Mutating a nanobody against a bacterial rhodanese-related sulfurtransferase

The target is a bacterial rhodanese-related sulfurtransferase: MVGSAIGRLEVWYAAECNGEWEHTYGIVIETLDNPGWRLRVDLAETTLRDVAFTAVNRETSPQDWIDCRVKDGSFQGCGGAGNLEEIITIFLGWAESYRGK

The starting nanobody, numbered sequentially rather than by an antibody scheme: QVQLQESGGGLVQAGGSLRLSCAASGSFDPLDPMGWYRQAPGKEREQVAGIRLRTFTDYADSVKGRFTISRDNDTVYLQMNSLKPEDTAVYYCAARDIFRKLRDGGLDYWGQGTQVTVSS

Predicted starting complex, target first:
Amino acid sequence: MVGSAIGRLEVWYAAECNGEWEHTYGIVIETLDNPGWRLRVDLAETTLRDVAFTAVNRETSPQDWIDCRVKDGSFQGCGGAGNLEEIITIFLGWAESYRGK
Amino acid sequence: QVQLQESGGGLVQAGGSLRLSCAASGSFDPLDPMGWYRQAPGKEREQVAGIRLRTFTDYADSVKGRFTISRDNDTVYLQMNSLKPEDTAVYYCAARDIFRKLRDGGLDYWGQGTQVTVSS
């Protein structure tokens, strides 16, 4: 598949769109006041709903940090201003391990 | 809605110690920045200590080496050692929602304050 994190995310999203899921659920990428990024991916009615995710936490500096977990029915990946691609890659590494296998 | 409750204030002799606690409830997130502020009579409120994420702390110069901020999930602490009369003030816990911008209704959240009095 496409090697870029954004391209891989597009593939995952498109595969979850079934005429119903995308009307209720979805993906949000937003910036944080701290500053930083959050990727939120709704997991309800996906194959990931009940799949365990081992939280990932790293605090290298105020500008370089990661906190990814599953919480309240969603994947919630947060990180510093330069960490968006890493957050997406962490989600995809988990999600792709369970897709189609 | 985030609600903050301070505890641990009181009267203590110079050289003594106190530990303040601030419990957050409601929609609080452990990633939210939190801090301690103080206001002495006739003075402006000043930041005493702040914590971002789990480990990034900062302190006012007047308290460095004597005060330590820490957090445990929904609770933030201020350990105050070697207290001086000039530390006498109302101490406030504050937090900010990391996920909400000011223009979208984001606000700083404040506790009611707890009095710390250091006697000579």

Every structure and outcome here reflects how a predictive model sees the interface, and none was measured in a laboratory.

1. T55V and I98P, made on the starting nanobody as the first template, give a large predicted loss. In the template, T55 in CDR2 hydrogen bonds to target E59, while I98 in CDR3 lies against target L32 and N34 and pairs its backbone with target D33. Valine lacks threonine's hydroxyl and proline restricts the backbone, but the variant has no reliable pose to show which matters.

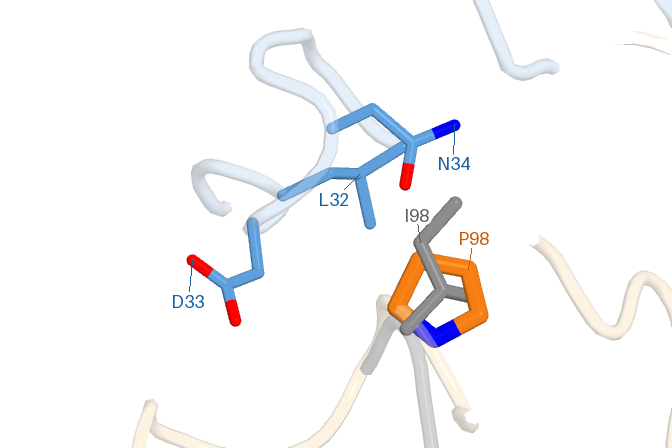
I98P beside target L32, D33 and N34, with the old side chain in gray, the new one in orange and target residues in blue. Throughout, dashed lines are the polar contacts of just the one model drawn; some don't hold up in repeat predictions, and the text doesn't count them.

2. With L53D and F99I, predicted binding is far weaker. L53 in CDR2 rests on target E59 and W65, and F99 in CDR3 covers target L32, R38 and C78. The variant cannot be placed with confidence. Aspartate may be repelled by target E59, and isoleucine may cover less surface than the ring.

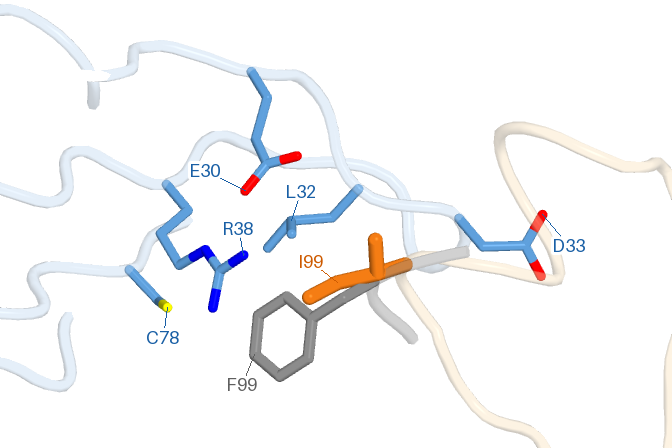
F99I, laid onto the template's pose, with target E30, L32, D33, R38 and C78.

3. R52F, R54T and I98P leave predicted affinity about unchanged, and the template stays. In CDR2, R52 only grazes target N34 and P62, whereas F52 sits against target N34 and W65. T54 hydrogen bonds to target E59 but gives up arginine's salt bridges to target E59 and D67, along with its like-charge approach to target R69. P98 keeps the backbone bond to target D33. Gains and losses may cancel.

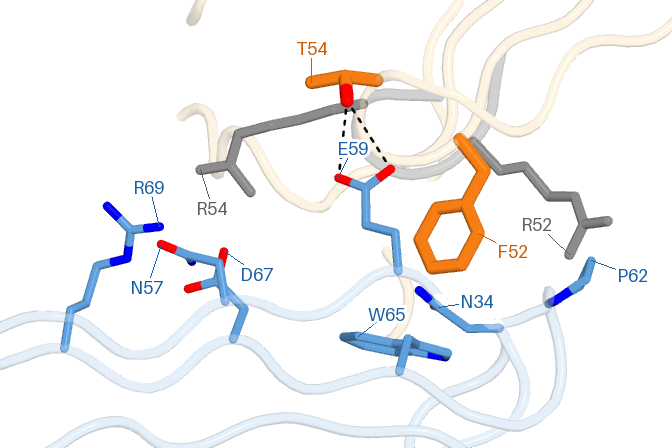
R54T and R52F with target N34, N57, E59, P62, W65, D67 and R69.

4. The variant carrying D29V, I98P and L102R is expected to be a much stronger binder and becomes the template. In CDR1, D29V trades a salt bridge to target K71 for packing against target L32, R38 and C78. P98 retains the backbone bond to target D33, and R102 adds a backbone hydrogen bond to that residue where leucine had no lasting contact. Nanobody D32 gains a hydrogen bond to target N34, although L31 leaves target D67 and C78 and R54 loses its salt bridge to target E59. Nonpolar burial and a stiffer CDR3 could both contribute.

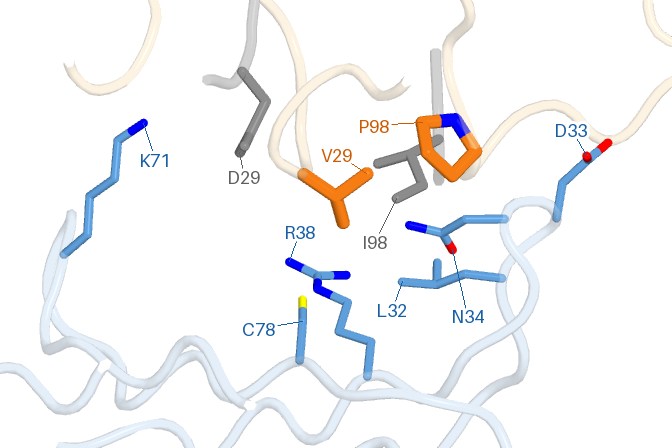
I98P and D29V with target L32, D33, N34, R38, K71 and C78.

5. Predicted affinity decreases sharply with R52F and T55V. The pair removes a charge that lies near target N34 and P62 and a hydroxyl suited to target E59. No dependable pose emerges, and this variant cannot separate the two effects.

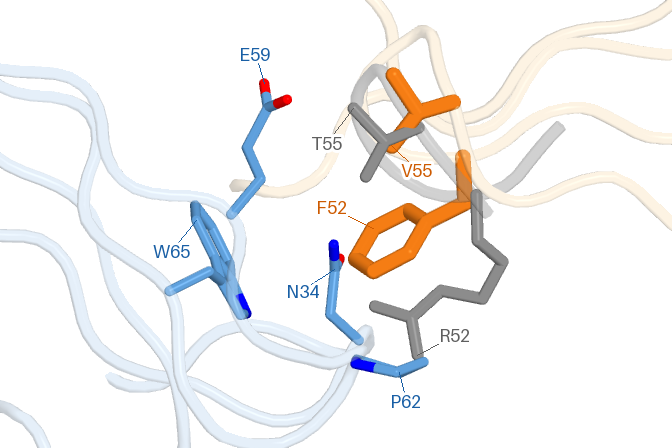
R52F and T55V with target N34, E59, P62 and W65.

6. R96E with F99Y brings a large predicted loss and leaves the binding geometry uncertain. R96 in CDR3 forms a salt bridge with target D33, so glutamate would set one acid against another. Tyrosine adds a hydroxyl to a ring that, in this template, rests on target E30. Charge reversal is a plausible cause, though it is not tested alone here.

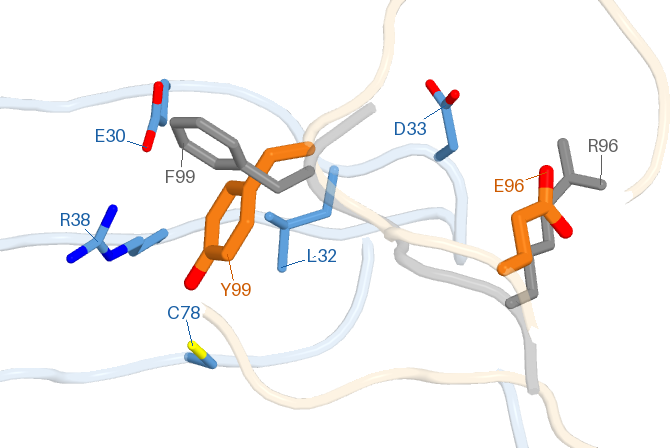
F99Y and R96E with target E30, L32, D33, R38 and C78.

7. R52F alone is expected to make a weaker binder. The ring settles against target N34, P62 and W65, more contact than arginine makes. However, nanobody D32 loses its hydrogen bond to target N34, and V29 leaves target L32 and R38. Better local packing seems to come at the expense of CDR1.

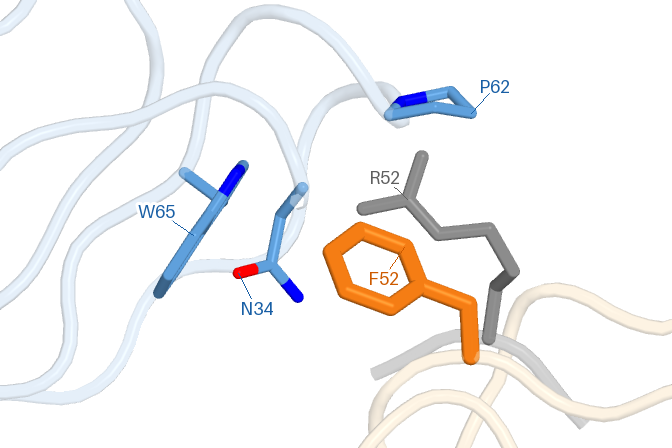
R52F with target N34, P62 and W65.

8. Predicted binding is far weaker with R52E, T55S and F99D, and no pose is trustworthy. F99D puts an acid where the ring meets target E30, and R52E adds further negative charge against a site rich in acids. Serine keeps a hydroxyl for target E59 but lacks threonine's methyl group. Repulsion is a reasonable reading, with each mutation's share unknown.

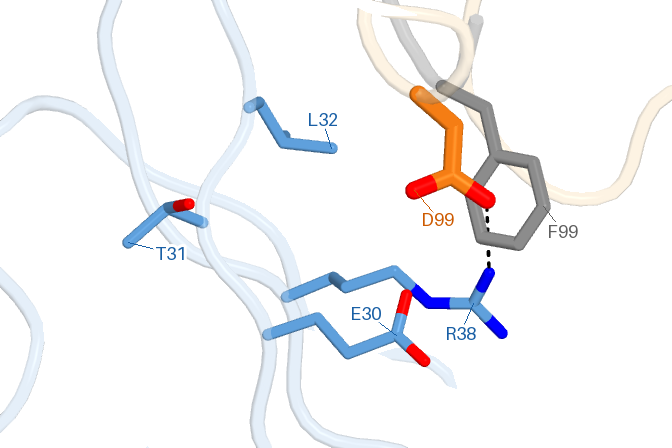
F99D with target E30, T31, L32 and R38.

9. L53Y, R96K and K101H together cause a steep decrease in predicted affinity. Tyrosine needs more room than L53 beside target E59 and W65. Lysine keeps the charge of R96 but lacks its forked group for pairing with target D33. Histidine is shorter than K101, which reaches from CDR3 to hydrogen bond with target T31. Without a reliable pose, any of these could be responsible.

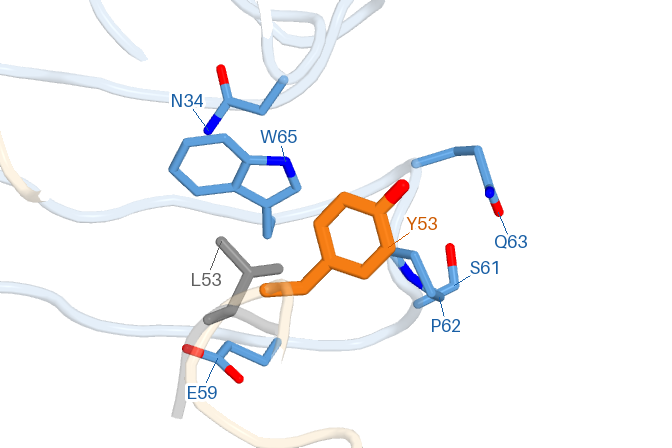
L53Y, laid onto the template's pose, with target N34, E59, S61, P62, Q63 and W65.

10. L53F and R54K produce a large predicted loss. F53 keeps leucine's contacts with target E59 and W65 and adds target P62. K54 holds the backbone bond to target E59 but no longer lies against target N57. Elsewhere, nanobody F56 leaves target E59, and framework N73 loses a hydrogen bond to target R69. These conservative changes may shift how CDR2 is seated.

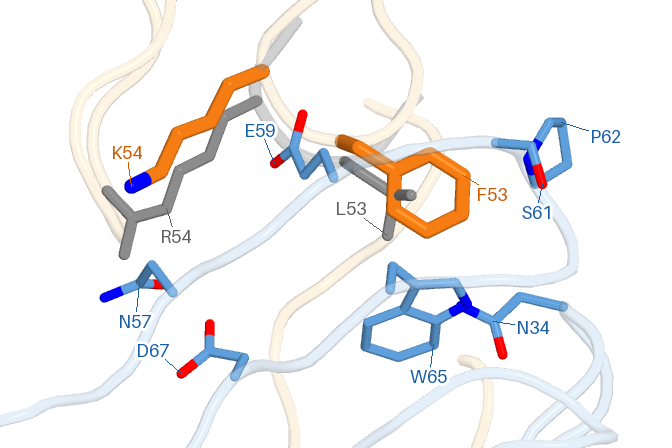
L53F and R54K with target N34, N57, E59, S61, P62, W65 and D67.

11. With T55V alone, predicted binding is far weaker, and the complex has no dependable geometry. Valine is close to threonine in shape but cannot offer a side-chain hydrogen bond to target E59. That bond therefore appears central, and its removal could account for variants 1 and 5 as well.

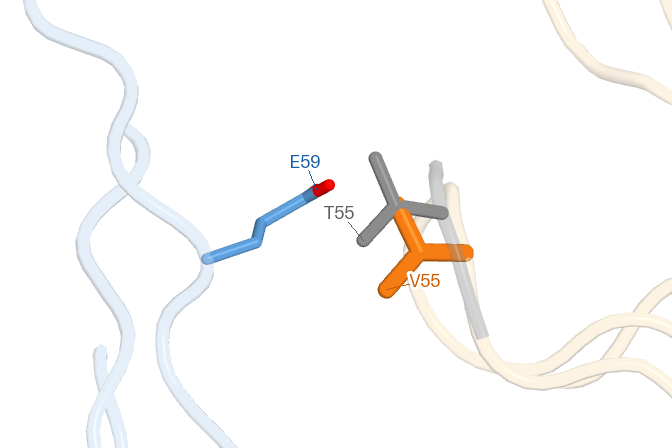
T55V with target E59.

12. Predicted affinity decreases with V29Y, F99Y and K101H. Y29 finds no lasting contact, giving up valine's place on target L32, R38 and C78, while Y99 moves from target E30 onto target L32 and R38. H101 lies along target T31, L32 and D33 and still bonds to the backbone of T31, but loses lysine's bond to its side chain. The new packing apparently does not repay these losses.

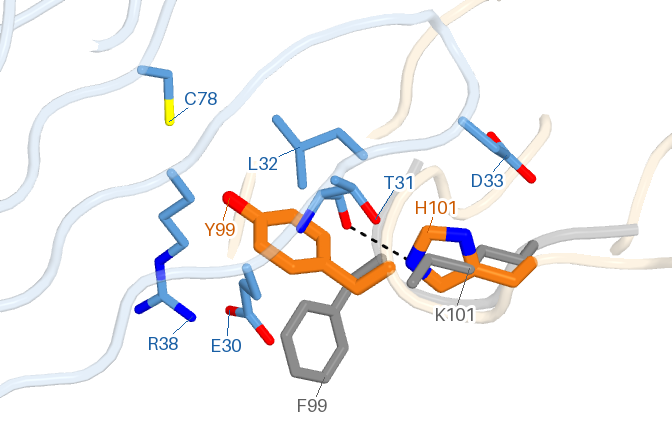
K101H and F99Y with target E30, T31, L32, D33, R38 and C78.

13. R96D is expected to make a far weaker binder, and the variant cannot be positioned reliably. The mutation replaces the salt-bridge partner of target D33 with a short side chain of like charge. This isolates position 96 as important and suggests that charge reversal also hurts variant 6.

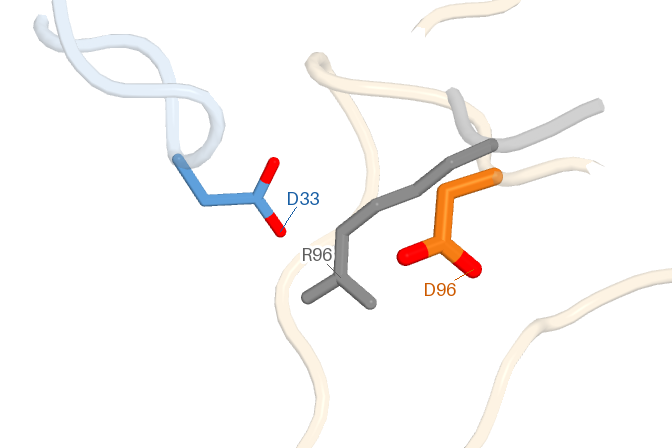
R96D with target D33.

14. D32Y with R52F gives a predicted gain, and both enter the template. Y32 gives up the hydrogen bond to target N34 and makes no lasting contact, while F52 lies against target N34 and W65. CDR1 rearranges: L31 gains a backbone hydrogen bond to target N34 and meets target W65, F28 reaches target Q76, and V29 leaves target L32 and R38. Since R52F alone is a predicted loss on the same template, D32Y makes the difference, perhaps by letting CDR1 settle around the new ring.

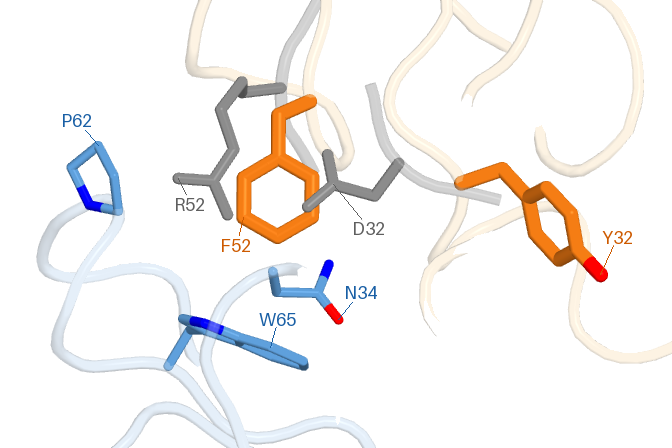
R52F and D32Y with target N34, P62 and W65.

15. Predicted affinity increases with P30I, which is carried forward. P30 in CDR1 has no lasting target contact, and isoleucine only brushes target D67. Nanobody L31 leaves that aspartate, and R54 comes near the like charge of target R69. These contacts do not explain the gain, although removing proline may ease the loop's backbone.

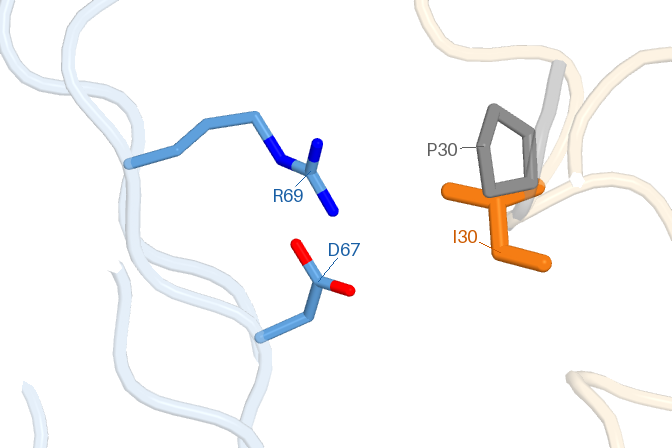
P30I with target D67 and R69.

16. F52L, R54K and R100M make predicted binding far weaker. Leucine only skims target N34 and P62, losing the ring's fit against target N34 and W65. K54 keeps the backbone bond to target E59 but not the salt bridge, and position 100 stays marginal to target D33. The contacts point toward the CDR2 mutations, though neither is isolated.

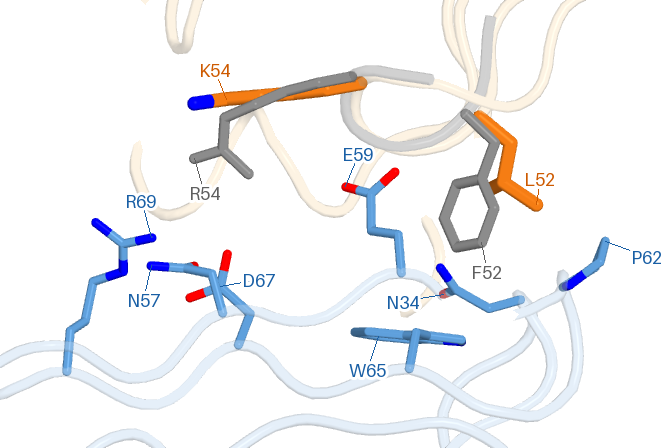
R54K and F52L with target N34, N57, E59, P62, W65, D67 and R69.

17. The reversion P98I is a predicted loss, so proline stays. Isoleucine keeps the backbone bond to target D33 and adds packing against target L32 and N34. Although a few other contacts appear, target N34 loses both its hydrogen bond with nanobody L31 and its contact with F52. Proline may serve by shaping CDR3 and leaving room for the other loops.

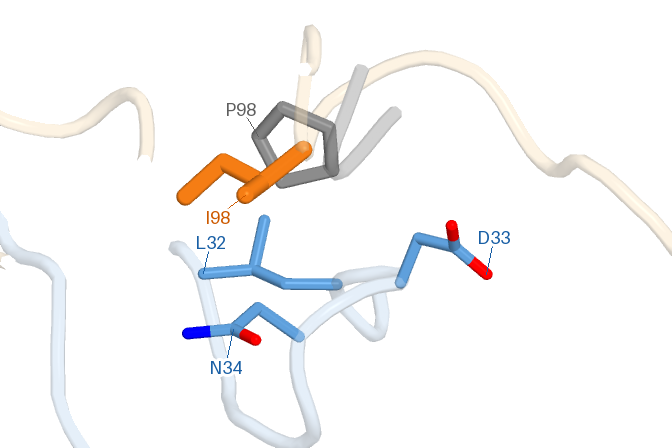
P98I with target L32, D33 and N34.

The best design is variant 15, which carries D29V, P30I, D32Y, R52F, I98P and L102R. Its interface is modelled with confidence, and it is expected to be a much stronger binder than the starting nanobody.

Final sequence: QVQLQESGGGLVQAGGSLRLSCAASGSFVILYPMGWYRQAPGKEREQVAGIFLRTFTDYADSVKGRFTISRDNDTVYLQMNSLKPEDTAVYYCAARDPFRKRRDGGLDYWGQGTQVTVSS

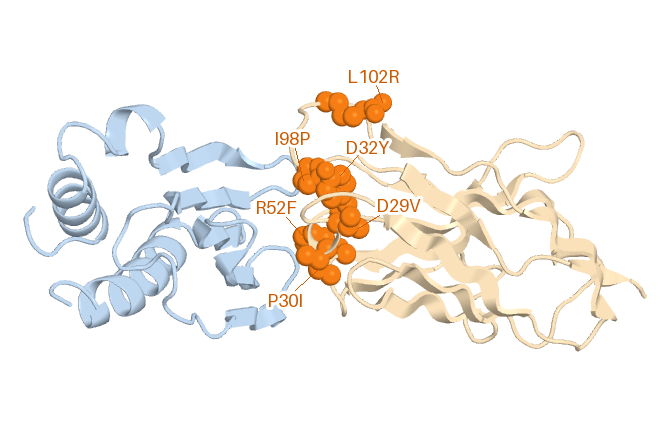
The whole final complex, with the target in pale blue, the nanobody in pale orange and side chains that differ from the start as orange spheres.

The predictions favor a binder that holds two target acids, E59 and D33. CDR2 meets target E59 with the hydroxyl of T55 and the charge of R54, while L53 and F56 cover the surface from target E59 to P62 and W65. CDR3 meets target D33 through the R96 salt bridge and the backbone of position 98, where proline is preferred to isoleucine in the final setting. K101 hydrogen bonds to target T31 nearby.

Around these polar anchors, the predictions favor nonpolar side chains: F99 on target L32 and R38, F28 on target K71 and Q76, and L31 and F52 at target N34 and W65. F52 brings a predicted gain only alongside Y32, and both Y32 and I30 appear to help with little direct contact.

The clearest things to avoid are losing the hydroxyl at position 55 and placing an acid at 96. Acids at 52, 53 or 99, aromatic rings at 53, lysine at 54 or 96 and histidine at 101 also accompany predicted losses, although each is seen only together with other mutations. Extra packing at one position is not favored when it displaces a neighboring loop from target N34.